# Editing a helical minibinder against a bacterial SET domain protein

The target is a bacterial SET domain-containing protein, and the sequence used here may be only one domain of it. Its site is a mostly helical stretch near the C-terminus, where hydrophobic side chains lie among polar and charged ones.

Target sequence: MLKIISGGSAYGARLITDQPFRRGDVIYHIAGHRLTEVPTYQTIQVGQRAHIEELGVIAYLNHSCQPNTLIDVTRMDVMAVRDIAAGEELNFFYPSTEWEMDRPFICLCGAPQCVRLVAGAKYLSVDTLSRYFINQHIREMIFETLAQTVEVERRA

Starting binder: NREEFRFALRLFRLLQRWMRRVIRRIRRRFGGDDPGVAERLIEKVKKFVREQFERIWDLMQAAAQQ

Every structure and outcome here is a model's prediction, and none comes from experiment.

The binder has 66 residues, so any residue numbered above 66 belongs to the target. At the start, binder helix 1 runs from target D127 and S130 toward E153, while helix 2 lies against F143, R139 and S130. Each trial edits the baseline, meaning the best design so far.

## Trial 1: Q16→E, K46→E, E54→F

The variant with Q16→E, K46→E and E54→F behaves as a compromised binder in the prediction. In the baseline, Q16 on helix 1 grazes L146. On helix 2, K46 rests on F143, and E54 hydrogen-bonds to Q136 and forms a salt bridge with R139. Phenylalanine can make neither bond, a plausible cost, but the variant has no reliable pose and the edits cannot be separated.

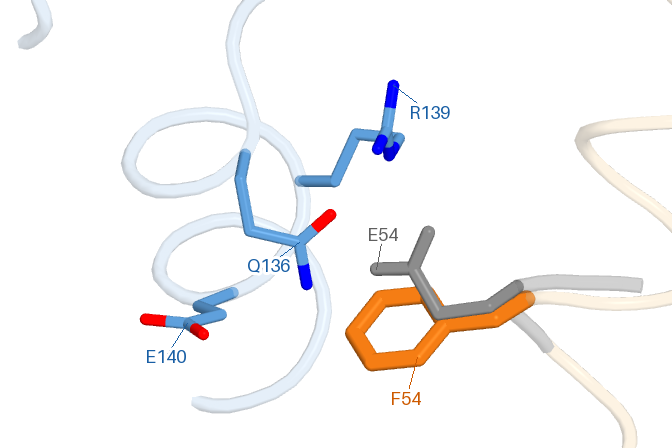
E54→F, with the old side chain in gray, the new one in orange, and target Q136, R139 and E140 in blue. Here and below, any dashes link polar atoms that lie close in one sampled model; only those that persist from model to model count as bonds in the text.

## Trial 2: W57→T

The edit modeled here is W57→T, and it appears to impair binding severely. W57 reaches from helix 2 to L129, S130, I134, R139 and I142. Threonine is probably too small to cover that surface, and the model cannot place the variant with confidence.

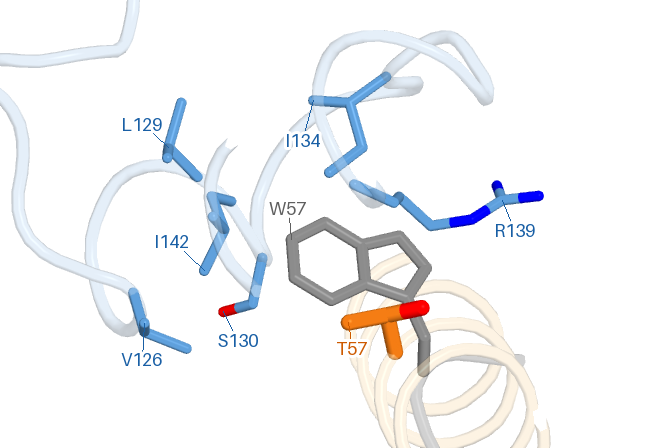
W57→T among target L129, S130, I134, R139 and I142.

## Trial 3: E54→D, Q61→D, A64→G

Built from the baseline, the variant with E54→D, Q61→D and A64→G is predicted to be the weaker binder. Its pose is uncertain, so explanations are tentative. The shorter aspartates may fail to reach R139 from position 54, or the backbone of S130 and Y132, where Q61 hydrogen-bonds. A64 only brushes S130 and R131, but glycine may loosen helix 2.

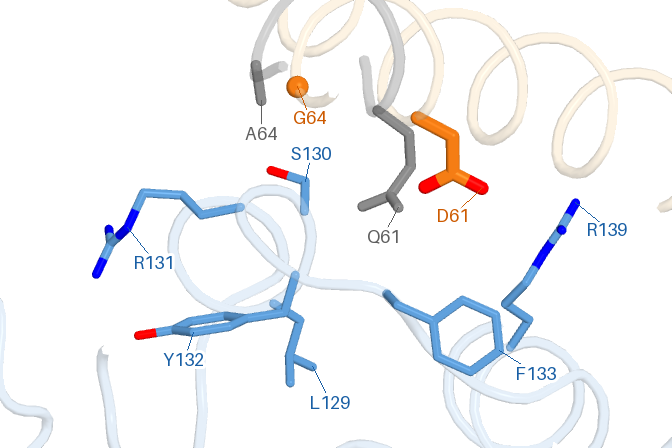
Q61→D and A64→G near target S130, R131, Y132 and F133.

## Trial 4: R24→T

The computed annotation for R24→T is affinity-neutral. R24 on helix 1 forms a salt bridge with E153, whereas threonine makes no lasting contact. That peripheral charge pair seems to contribute little. The starting design remains the baseline.

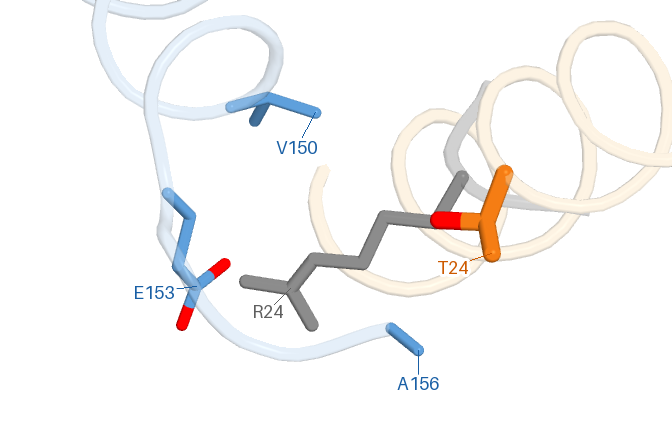
R24→T with target V150, E153 and A156.

## Trial 5: F12→L

The binder bearing F12→L outperforms the baseline in the model. F12 on helix 1 touches V126 and L146, while leucine keeps only V126. Leucine may fit more easily or better support the helix, but the contacts alone do not explain the gain. The edit is carried forward.

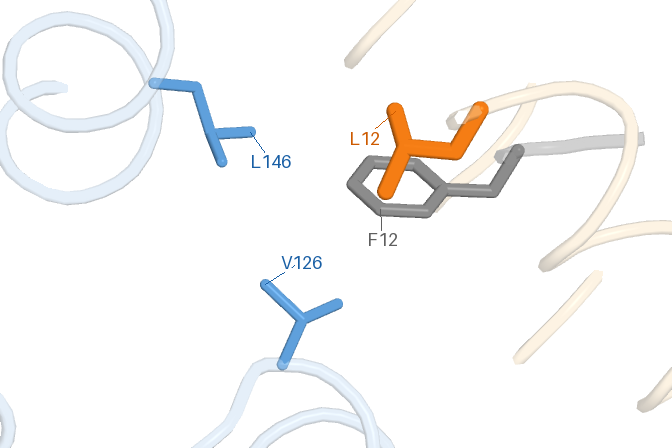
F12→L beside target V126 and L146.

## Trial 6: F5→H

Following F5→H, the binder is predicted to bind far more strongly. F5, early in helix 1, lies against D127 and S130. Histidine keeps a ring against D127, reaches R131 and hydrogen-bonds to S130, so it seems better matched to this polar patch. Elsewhere, L9 gains V126 and L12 regains L146, while R27 loses its salt bridge with E151. H5 joins the baseline.

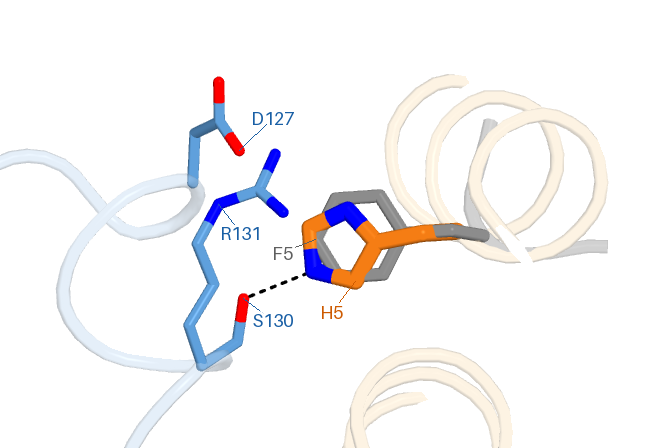
F5→H beside target D127, S130 and R131.

## Trial 7: R20→H

Variant R20→H behaves as an improved binder in the prediction. R20 on helix 1 leans on V150. Histidine instead hydrogen-bonds to T149 and the backbone of L146, and neighboring M19 settles against F143. The compact polar ring may suit the spot where the target helix ends and backbone groups become available. The edit is kept.

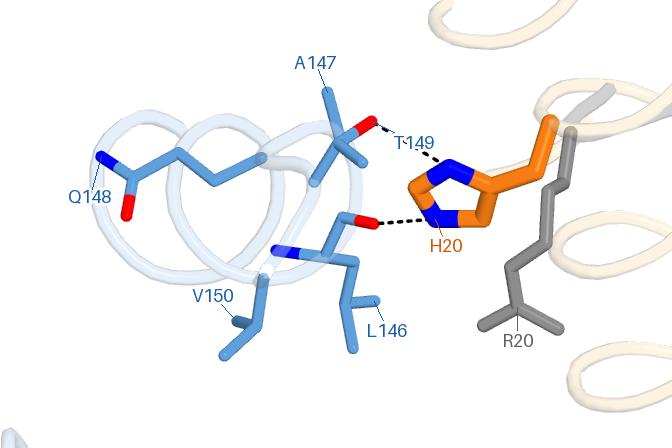
R20→H with target L146 through V150.

## Trial 8: L9→V, K46→Q, R50→M

Modeled together, L9→V, K46→Q and R50→M appear to impair binding severely. L9 on helix 1 covers V126 and D127, but the shorter valine hardly reaches D127. Q46 only skims F143, where lysine sat firmly. M50 keeps arginine's contact with F143 and adds E140, while Q61 loses its bond to S130. Thinner packing is a likely cause, though no single edit can be blamed.

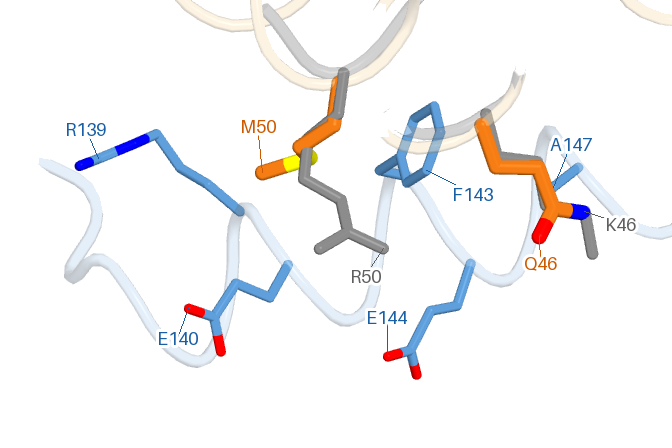
R50→M and K46→Q near target E140, F143, E144 and A147.

## Trial 9: V49→A

The V49→A variant, built from the baseline, is computed to bind neither more strongly nor more weakly. Both side chains touch F143 from helix 2, so valine's extra bulk seems unnecessary. The baseline keeps V49.

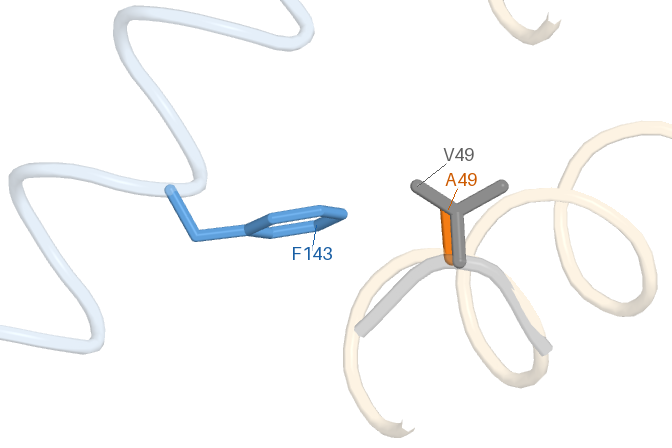
V49→A beside target F143.

## Trial 10: M60→Y

The predicted annotation for M60→Y is strongly affinity-reducing. M60 on helix 2 lies across V126 and S130, and tyrosine retains only S130. H20 gains a hydrogen bond to E153, but the H5–D127, L9–V126 and Q61–S130 contacts disappear. The rigid ring probably disturbs a region that flexible methionine fits.

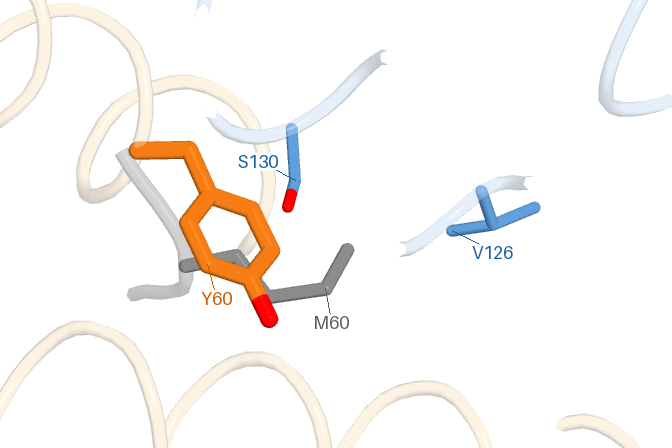
M60→Y beside target V126 and S130.

## Trial 11: H5→Y

The binder bearing H5→Y underperforms the baseline by a wide margin in the model. Tyrosine hydrogen-bonds to S130 and to D127, including its backbone. However, histidine's packing against D127 and R131 is gone, and L9 leaves V126, although R27 regains E151. Since phenylalanine also trails histidine, ring size may matter more here than added hydrogen bonds.

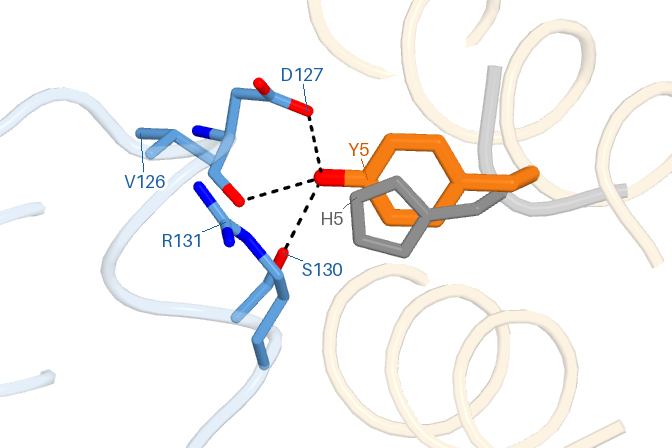
H5→Y with target V126, D127, S130 and R131.

## Trial 12: H20→Y

Following H20→Y, the binder is expected to bind more weakly. Tyrosine rests against V150 and R154, giving up the hydrogen bonds to L146 and T149, and M19 loses F143. Q16 gains V150, and R27 and K46 form salt bridges with E151, but these outlying contacts apparently do not compensate.

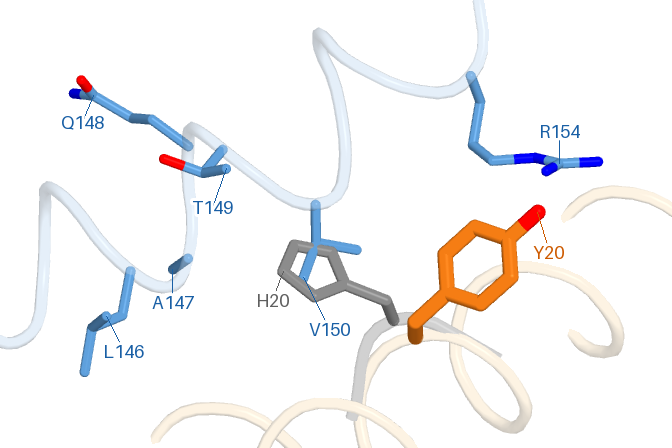
H20→Y with target L146, T149, V150 and R154.

## Trial 13: R27→N

Variant R27→N behaves as the baseline's equivalent in the prediction. Arginine at this helix 1 position only grazes T149, and asparagine only grazes R154, so there seems little to lose. The edit is not kept.

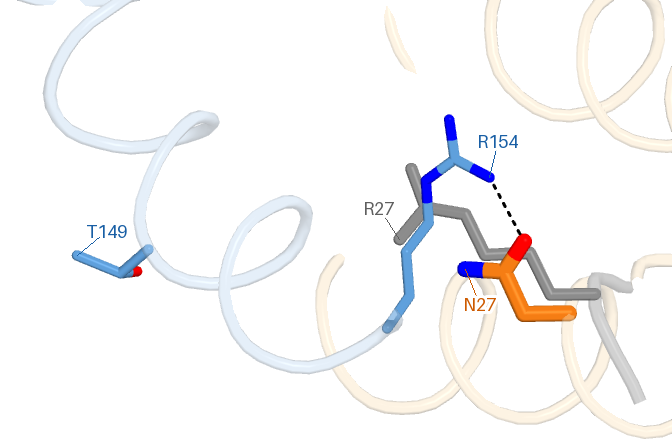
R27→N near target T149 and R154.

## Trial 14: F53→L

This trial models F53→L, which appears to impair binding greatly. F53 on helix 2 nestles among R139, I142, F143 and L146. Leucine holds only F143, and L12 also loses V126 and L146. The aromatic ring seems both to fill the center of the site and to support the packing of helix 1.

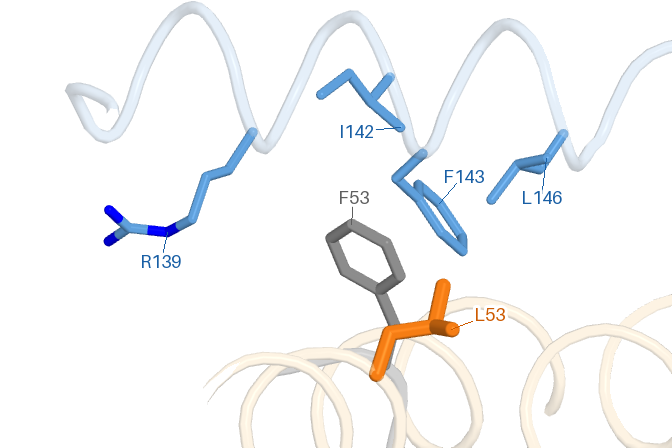
F53→L among target R139, I142, F143 and L146.

## Trial 15: R27→E, K46→R, F53→M

Made from the baseline, the variant with R27→E, K46→R and F53→M is predicted to be by far the weaker binder. E27 and R46 make no persistent contact, so lysine's hold on F143 is lost, and M53 reaches only F143. The binder shifts: W57 gains V126 and F143, Q16 trades its backbone bond with L146 for contact with A147, L9 loses D127, and L12 loses V126. Removing the ring at 53 is a plausible cause given trial 14, but the other edits may contribute.

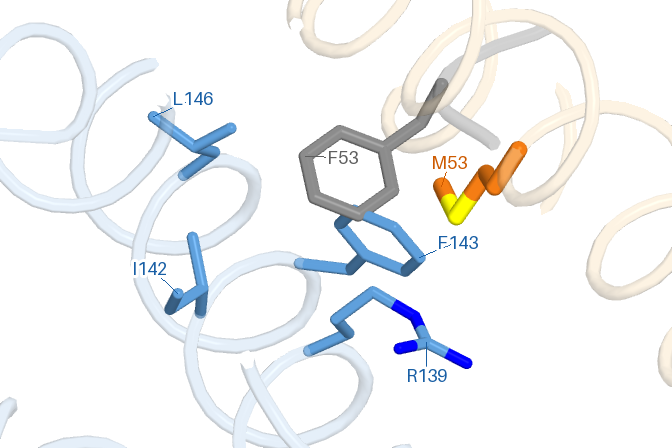
F53→M among target R139, I142, F143 and L146.

## Trial 16: V49→A, R50→Y, Q61→Y

The computed annotation for V49→A, R50→Y and Q61→Y together is affinity-enhancing. A49 and Y50 both keep F143, and Y50 adds E140. Y61 exchanges glutamine's backbone hydrogen bonds for packing along the loop-side residues R131, Y132 and F133, while Q65 gains a bond to the R131 backbone. V49→A alone is neutral, which suggests that the broad tyrosine rings help, though neither is tested separately. All three edits enter the baseline.

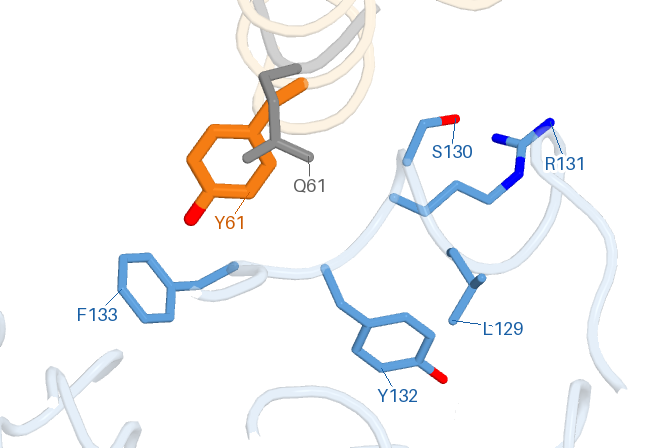
Q61→Y beside target S130, R131, Y132 and F133.

## Trial 17: A49→L

The binder bearing A49→L performs like the baseline in the model. Leucine touches F143 as alanine does, and new contacts from H20 and R27 to T149 bring no evident benefit. A49 stays.

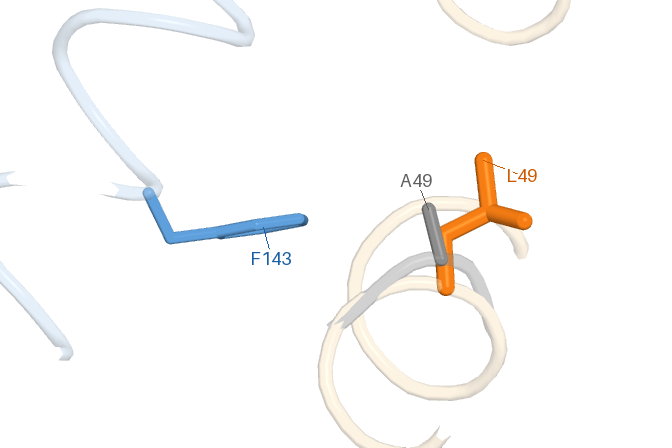
A49→L beside target F143.

## The resulting design

The best design comes from trial 16 and carries F5→H, F12→L, R20→H, V49→A, R50→Y and Q61→Y. It is predicted to bind far better than the start, with a confidently modeled interface.

Final binder: NREEHRFALRLLRLLQRWMHRVIRRIRRRFGGDDPGVAERLIEKVKKFAYEQFERIWDLMYAAAQQ

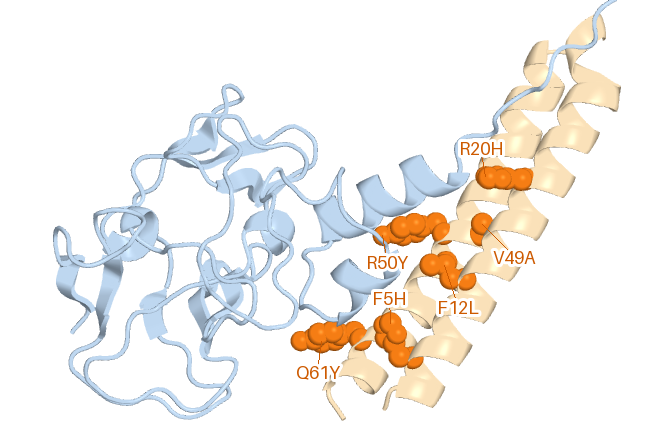
The final complex, with the target in pale blue, the binder in pale orange, and side chains that differ from the start as orange spheres.

## What this target wants from a binder

The predictions favor an aromatic core on helix 2, with W57 against target L129, I134 and I142, and F53 against I142, F143 and L146. Around target V126 they favor the adaptable hydrophobic side chains of L9, L12 and M60. On helix 1, compact hydrogen-bonding rings do best: H5 at target S130 and H20 at the L146 backbone.

Tyrosines at binder positions 50 and 61 are favored as part of a combined edit. The E54 salt bridge with target R139 looks worth keeping, although its evidence, like that for L9, comes only from grouped edits. Position 49 accepts alanine, valine or leucine, and the arginines at 24 and 27 each appear dispensable.

The predictions disfavor smaller side chains at 53 or 57 and tyrosine at 5, 20 or 60. Extra hydrogen bonds or peripheral salt bridges do not appear to make up for disturbed packing at the center of the site.